Scientist: The target is a Cullin N-terminal domain-containing protein from Phaeodactylum tricornutum: MLLELGRADFQANVYHEFETAFLSTTLEFYQQDSLSFLSNNTASDYVAKAASRLEAEARRAKSLQLPVTAEGPLLATLETEWIQRHSRVLVDMEPSGFSAMLQDDTKVQSLRDIYDLFVRVLSSVDHLREALAARIKQDGVALVQDQEKGASDPSAFCRGVLVMKA

The starting design is a 76-residue minibinder: SPPPSEANKEIAELFEKIVELFMNKGIDPAEAKAEFKELLRELAKAMKKRGVSPKATAQVIKALEKKYPFSILLRQ

Co-folded model of the target and the binder:
Amino acid sequence: MLLELGRADFQANVYHEFETAFLSTTLEFYQQDSLSFLSNNTASDYVAKAASRLEAEARRAKSLQLPVTAEGPLLATLETEWIQRHSRVLVDMEPSGFSAMLQDDTKVQSLRDIYDLFVRVLSSVDHLREALAARIKQDGVALVQDQEKGASDPSAFCRGVLVMKA
Amino acid sequence: SPPPSEANKEIAELFEKIVELFMNKGIDPAEAKAEFKELLRELAKAMKKRGVSPKATAQVIKALEKKYPFSILLRQ
């Protein structure tokens, strides 16, 4: 009985060490892979790739019947390395980032896609809100300036609000 | 009629209220949508005071509703 309890403790320690090593190796892979992809692709392509990887990781964990303790950390690691770590870059990058999408009325689906990704990590949604707030303030300034110059041309304002870049 | 600077100040203040609405993380999405619509109605009134035609005002309001992905950011 005491020897069997000692063996159970040994087996539990081995599983913990394996799980820890697996998560650490996975983290390093996601860090390198996410940076490489971001450097070579548009923000929209990156968002689609991240969503695809999250779906694939969830399916693989379910298919392998991994313990709940292993499934959660894998998805959290992927969310951290692919969403949270690069969230400011994905907002600010030119010409494809979220702030640039706000200026292009053909990018409505891209706006939805980046939001649907970012809601997995709520702190990343704050960067989207900040970018939107900055644009709203800019639109207000543009509308006021258009009216002060005596122009009542709504086409000029609509171009400034919808399609013209700052 | 009032000077354009007073009407423009009112317009700028309404855009600041729209910003405050979107930065309010705790607001119910349906309430936020209703508040946004009310702010746009007030913006239309302020534009009328400024001398903007009803057609131009409607175009601006429609453009703002399209540009601000309101429902996306208020789903949390």
């Amino acid at each position: 009985m005491l020897l069997e309890l000692g063996r159970a403790d040994f087996q539990a320690n081995v599983y913990h060490e394996f799980e820890t090593a697996f998560l650490s190796t996975t983290l390093e892979f996601y860090q390198q892979d996410s940076l490489s992809f971001l450097s070579n692709n548009t923000a929209s392509d990156y968002v689609a790739k991240a969503a695809s990887r999250l779906e694939a990781e969830a399916r693989r964990a379910k298919s392998l019947q991994l313990p709940v303790t292993a499934e959660g950390p894998l998805l959290a690691t992927l969310e951290t390395e692919w969403i949270q770590r690069h969230s400011r870059v994905l907002v600010d990058m030119e010409p494809s980032g979220f702030s640039a999408m706000l200026q292009d009325d053909t990018k409505v689906q891209s706006l939805r896609d980046i939001y649907d990704l970012f809601v997995r990590v709520l702190s990343s949604v704050d960067h989207l809100r900040e970018a939107l707030a900055a644009r709203i303030k800019q639109d207000g300034v543009a509308l006021v300036q258009d009216q002060e110059k005596g122009a009542s041309d709504p086409s000029a304002f609509c171009r400034g609000v919808l399609v013209m870049k700052a | 009629s009032p000077p354009p600077s007073e009407a423009n100040k009112e317009i700028a203040e309404l855009f600041e209220k729209i910003v405050e609405l979107f930065m309010n993380k705790g607001i119910d999405p349906a309430e936020a949508k209703a508040e946004f619509k009310e702010l746009l109605r007030e913006l239309a009134k302020a534009m009328k005071k400024r001398g903007v035609s009803p057609k131009a005002t409607a175009q601006v309001i429609k453009a703002l509703e399209k540009k601000y992905p309101f429902s996306i950011l208020l789903r949390q």

How does it sit?

Colleague: Binder helix 1 lies along a helical stretch of the target from R129 to V144. Helix 3 meets target F157, L162 and D105, and helix 4 reaches target Y115. All structures and binding effects here are predicted by computation rather than measured in a laboratory.

Scientist: The first step is Y to M at position 68. This loop tyrosine rests against target I136 and hydrogen bonds to D139. What happens?

Colleague: Computed binding goes down sharply, and no reliable pose emerges. Methionine has neither the ring nor the hydroxyl, and either loss could be responsible.

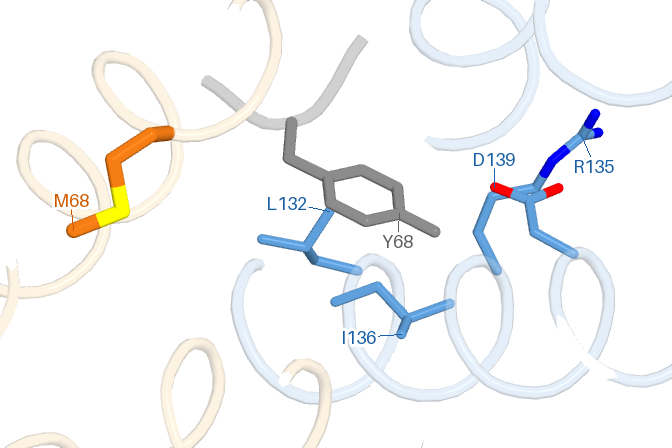
Y to M at position 68, overlaid on the earlier pose, with the old side chain gray, the new one orange, and target residues including I136 and D139 blue. Here and below, any dashes link polar atoms that lie close in one sampled model; the description keeps to bonds found in a majority of the models.

Scientist: What about F to I at position 15, in helix 1? The ring covers target I136, D139, G140 and L143.

Colleague: The predicted effect is strongly negative, leaving the binder's placement uncertain. Glycine has no side chain, so target G140 probably leaves a hollow that a broad ring fills better than a shorter, branched isoleucine.

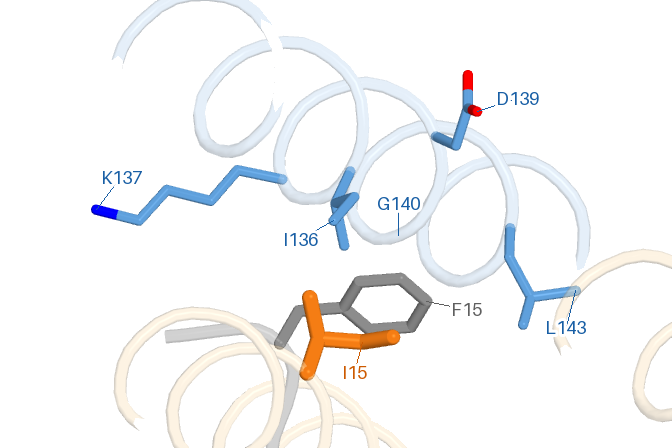
F to I at position 15, near target I136, G140 and L143.

Scientist: Next is R to Y at position 75, in the tail. Arginine forms a salt bridge with target D116 and lies against Y115, to which its backbone hydrogen bonds.

Colleague: Computed binding goes up, making this the baseline, the design that further changes build on. Tyrosine keeps only the packing with target Y115. Pairing two aromatic rings may outweigh the lost polar contacts.

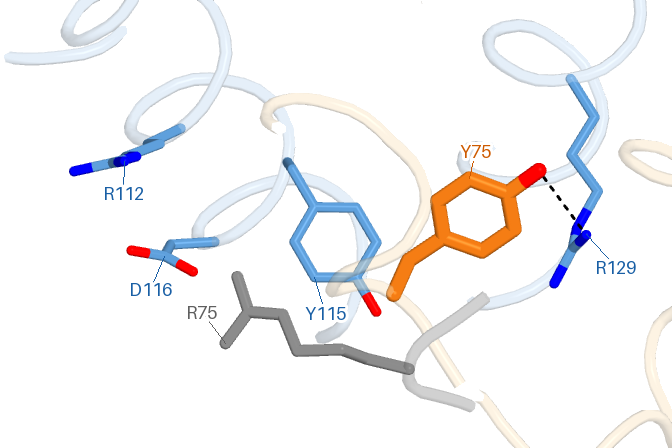
R to Y at position 75, near target Y115 and D116.

Scientist: Now take F to N at position 22, V to A at 60 and F to N at 70. F22 contacts target L132 and I136, with a backbone hydrogen bond to R129. V60 meets target P154, F157 and C158, while F70 has no consistent partner.

Colleague: Computed binding falls steeply, with no dependable pose. Lost hydrophobic packing from helices 1 and 3 is a plausible cause, but the changes cannot be separated.

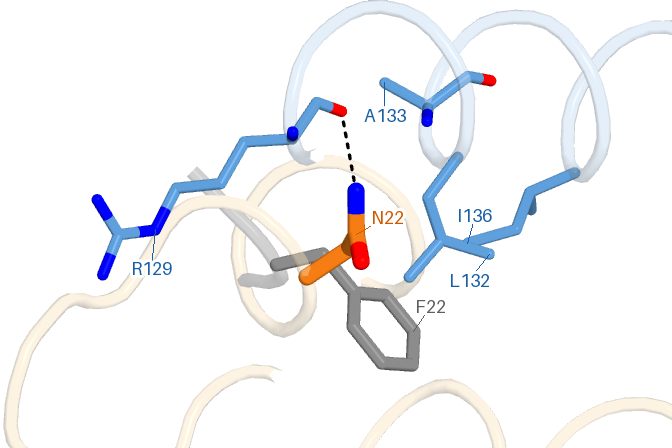
F to N at position 22, near target R129, L132 and I136.

Scientist: And F to V at position 70 alone, in helix 4, where the ring has no lasting target contact?

Colleague: The predicted effect is about neutral, so the baseline stays. Valine finds no partner either, suggesting the interface does not need this ring.

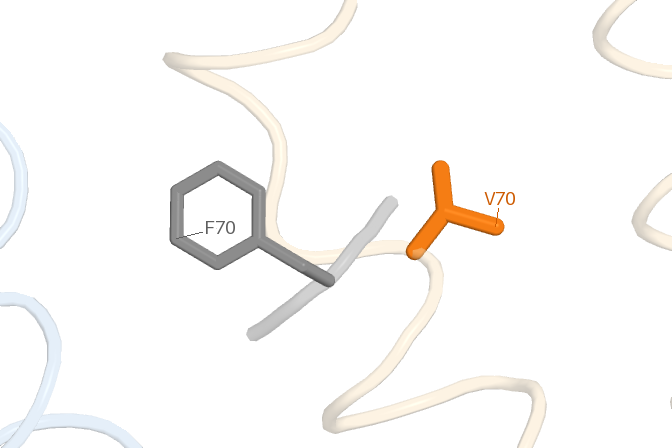
F to V at position 70, with the old binder overlaid on the new pose and no target residue close enough to draw.

Scientist: This step combines F to Y at position 15, R to L at 50, A to L at 63 and Y to D at 75. F15 covers the patch around target G140, and R50 in helix 2 hydrogen bonds to target Q147's backbone. A63 grazes target L162, and Y75 leans on target Y115.

Colleague: Computed binding goes far down. The pose shifts, and helix 1 loses contacts with target V144. Y15 keeps only target I136, L50 has no steady partner, L63 meets target D139, and D75's backbone hydrogen bonds to target R112. The added hydroxyl at 15 may fit poorly, though any of these changes could contribute.

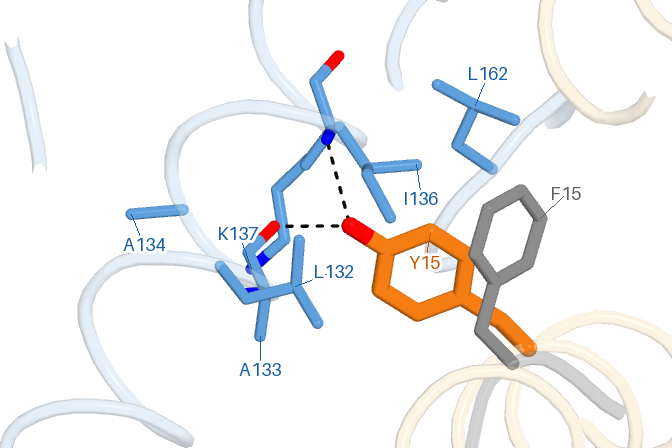
F to Y at position 15, with the old binder overlaid on the new pose, near target A133, I136 and K137.

Scientist: Consider F to Q at position 15, K to F at 66, K to Y at 67 and S to T at 71. Besides F15's patch, this involves K66's salt bridge to target D105 and K67's contacts with target V161 and the like-charged R135. S71 has no regular contact.

Colleague: A large negative effect is predicted, without a trustworthy pose. Polar glutamine probably replaces the ring poorly, but its share is unknown.

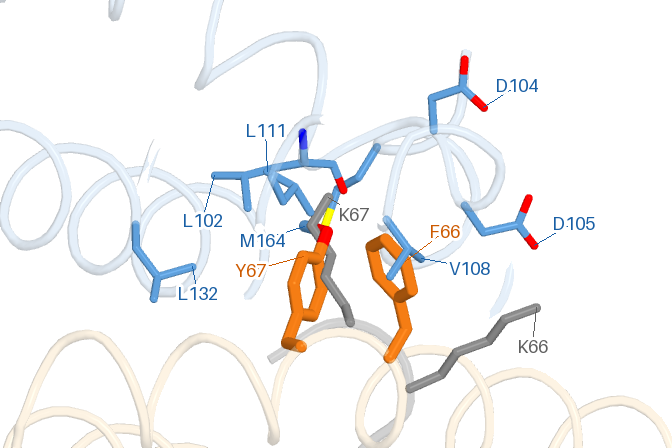
K to Y at position 67 and K to F at 66, near target L102, D105 and M164.

Scientist: What of N to M at position 8, K to N at 66, Y to S at 68 and I to Y at 72? N8 touches target V144, K66 pairs with target D105, and Y68 meets target I136 and D139. I72 has no stable contact in this baseline.

Colleague: Computed binding drops heavily, and the placement is unresolved. Losing Y68 could be enough, judging by the methionine variant.

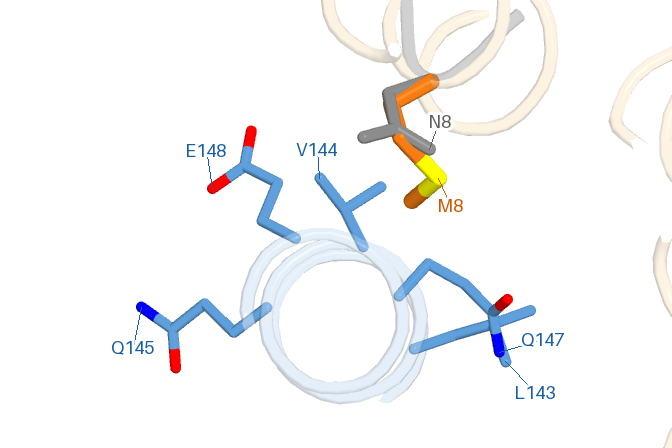
N to M at position 8, overlaid on the earlier pose, near target V144 and E148.

Scientist: Then comes F to N at position 15, R to Q at 50, K to W at 67 and Y to N at 68. The old residues meet the target around G140, Q147, V161 and I136, respectively.

Colleague: The predicted effect is very negative, with no credible pose. Small amides replace two rings that each proved sensitive alone, which likely contributes.

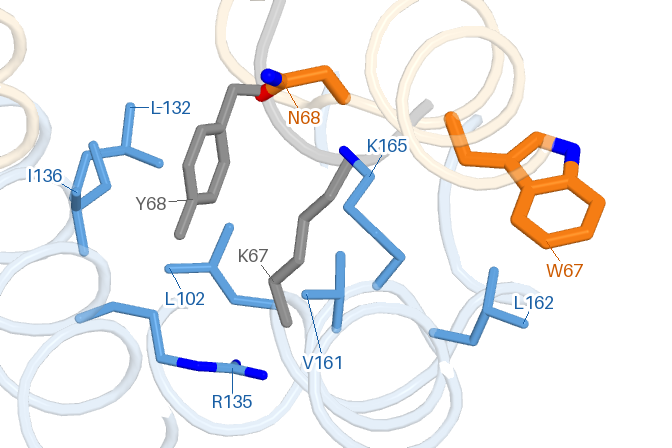
K to W at position 67 and Y to N at 68, near target R135, I136 and V161.

Scientist: How about just V to N at position 19? This helix 1 valine sits among target A133, I136 and K137.

Colleague: Computed binding plunges, and the binder has no clear placement. Asparagine is similar in size, so polarity is the likelier problem: its amide would shed water to face mostly hydrocarbon, including the lysine's stem.

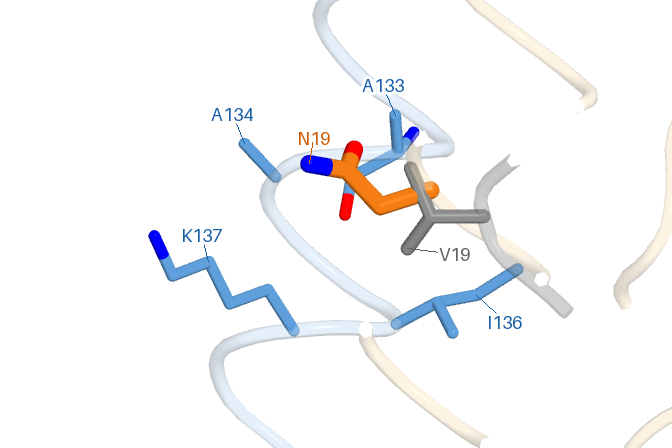
V to N at position 19, near target A133, I136 and K137.

Scientist: Take F to W at position 15, R to N at 50, Q to Y at 59 and K to R at 67. F15 lies over target G140, R50 meets target Q147, Q59 brushes target C158, and K67 contacts target R135 and V161.

Colleague: Computed binding is much lower, with no settled pose. Tryptophan may be too bulky for the hollow, although this step does not isolate it.

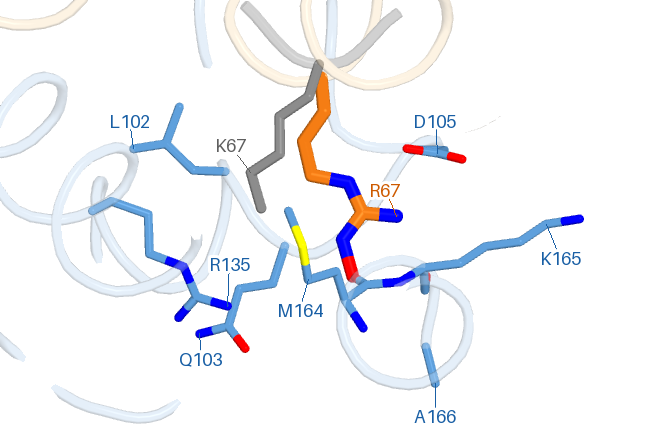
K to R at position 67, near target L102, D105 and R135.

Scientist: Next are V to A at position 19, M to T at 23, A to Q at 56 and K to F at 66. V19 contacts target A133, I136 and K137, and M23 meets target R129 and A133. A56 skims target D153 and P154, and K66 pairs with target D105.

Colleague: The predicted effect is positive, and all four enter the baseline. A19 keeps valine's partners, so a smaller nonpolar residue seems sufficient. T23 meets target E130, Q56 rests on target P154, and F66 grazes target M164. F15 gains target F157, while K67 stops packing against target R135 and Y68 loses its hydrogen bond. These contacts do not single out a cause.

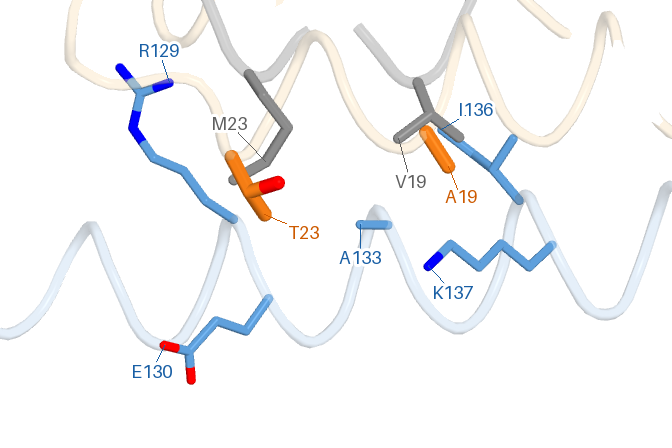
V to A at position 19 and M to T at 23, near target E130, A133 and I136.

Scientist: And Q to K at position 56, where helix 3 touches target P154?

Colleague: Computed binding is essentially unchanged, so glutamine stays. Lysine only brushes target L143, while L64 gains target I136 and F15 loses target F157. Position 56 appears tolerant.

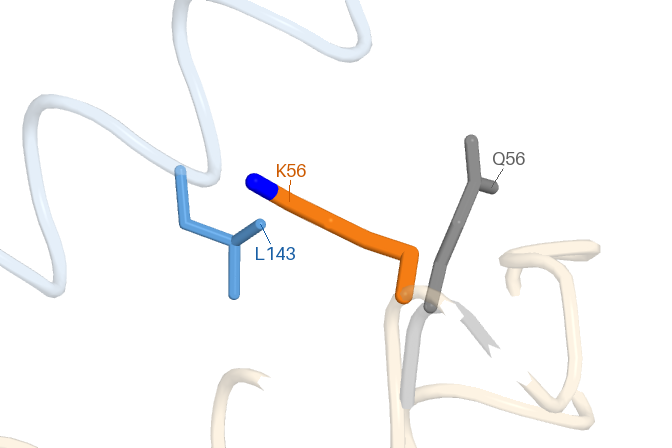
Q to K at position 56, with the old binder overlaid on the new pose, near target L143.

Scientist: What about A to K at position 12, V to F at 52 and A to R at 63? A12 just reaches target V144, loop residue V52 skims target Q147 and P154, and A63 now lacks a steady contact.

Colleague: Computed binding rises, and this becomes the baseline. K12 lies against target V144, and F52 against target L143 and Q147. That added packing may outweigh R63's proximity to the like-charged target R135 and the loss of R50's hydrogen bond, but no single change can be credited.

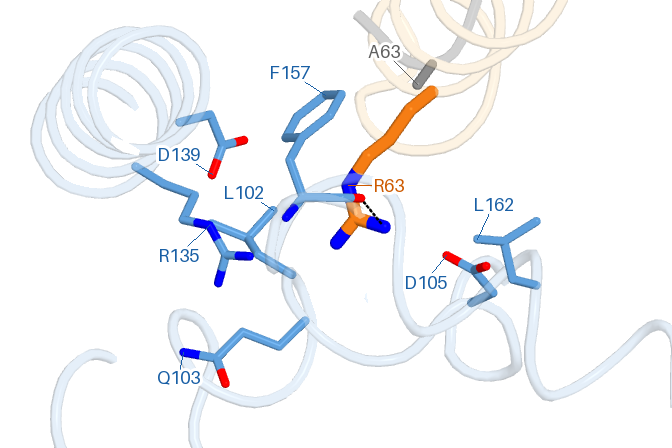
A to R at position 63, near target R135 and D139.

Scientist: Now A to I at position 19, R to A at 63 and L to A at 73. A19 sits among target A133, I136 and K137, R63 is near target R135, and L73 contacts target Y115.

Colleague: The predicted effect is strongly negative, and the pose shifts. I19 keeps the same partners, A63 meets target F157, and A73 still touches target Y115, adding a backbone hydrogen bond. F66 gains target D104, and T23 loses target R129. Crowding at 19 or reduced packing at 73 might matter, but the contacts do not settle it.

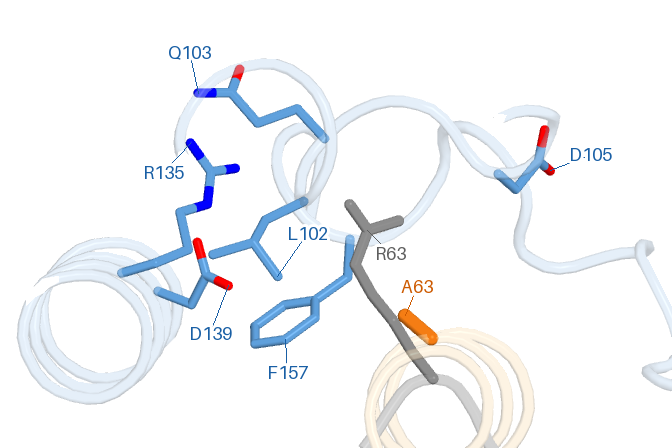
R to A at position 63, near target R135 and F157.

Scientist: Which design is best overall?

Colleague: The baseline carrying K12, A19, T23, F52, Q56, R63, F66 and Y75. Its interface is confidently modelled, and its computed binding is far above the starting design's: SPPPSEANKEIKELFEKIAELFTNKGIDPAEAKAEFKELLRELAKAMKKRGFSPKQTAQVIKRLEFKYPFSILLYQ

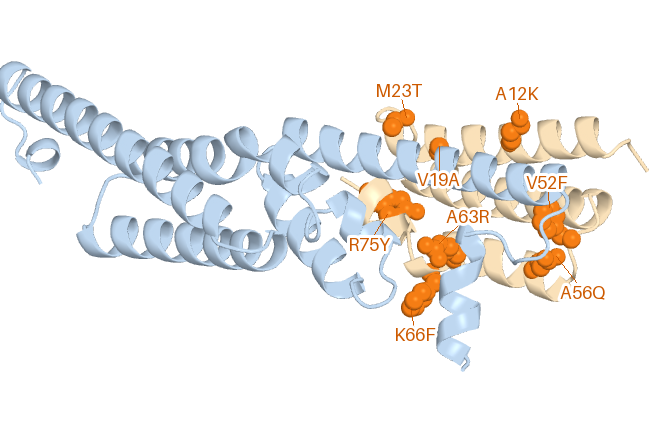
The final complex, with the target pale blue, the binder pale orange and side chains that differ from the start as orange spheres.

Scientist: So what does this target want from a binder?

Colleague: The predictions favor nonpolar cover along the target helix from L132 to V144. That means phenylalanine at binder position 15 over target G140, alanine or valine at 19, and tyrosine at 68, which again hydrogen bonds to target D139 in the final model. Binder I18, F22 and L64 also surround target I136, and V60 meets target L143 and F157.

At the edges, they favor tyrosine at 75, although its contact with target Y115 does not persist in the final model, where I72 and L73 cover that residue. Extra packing from K12 and F52 looks useful, on combined changes only, while positions 56 and 70 show some freedom. The predictions argue against replacing the rings at 15 or 68, or putting a polar amide at 19.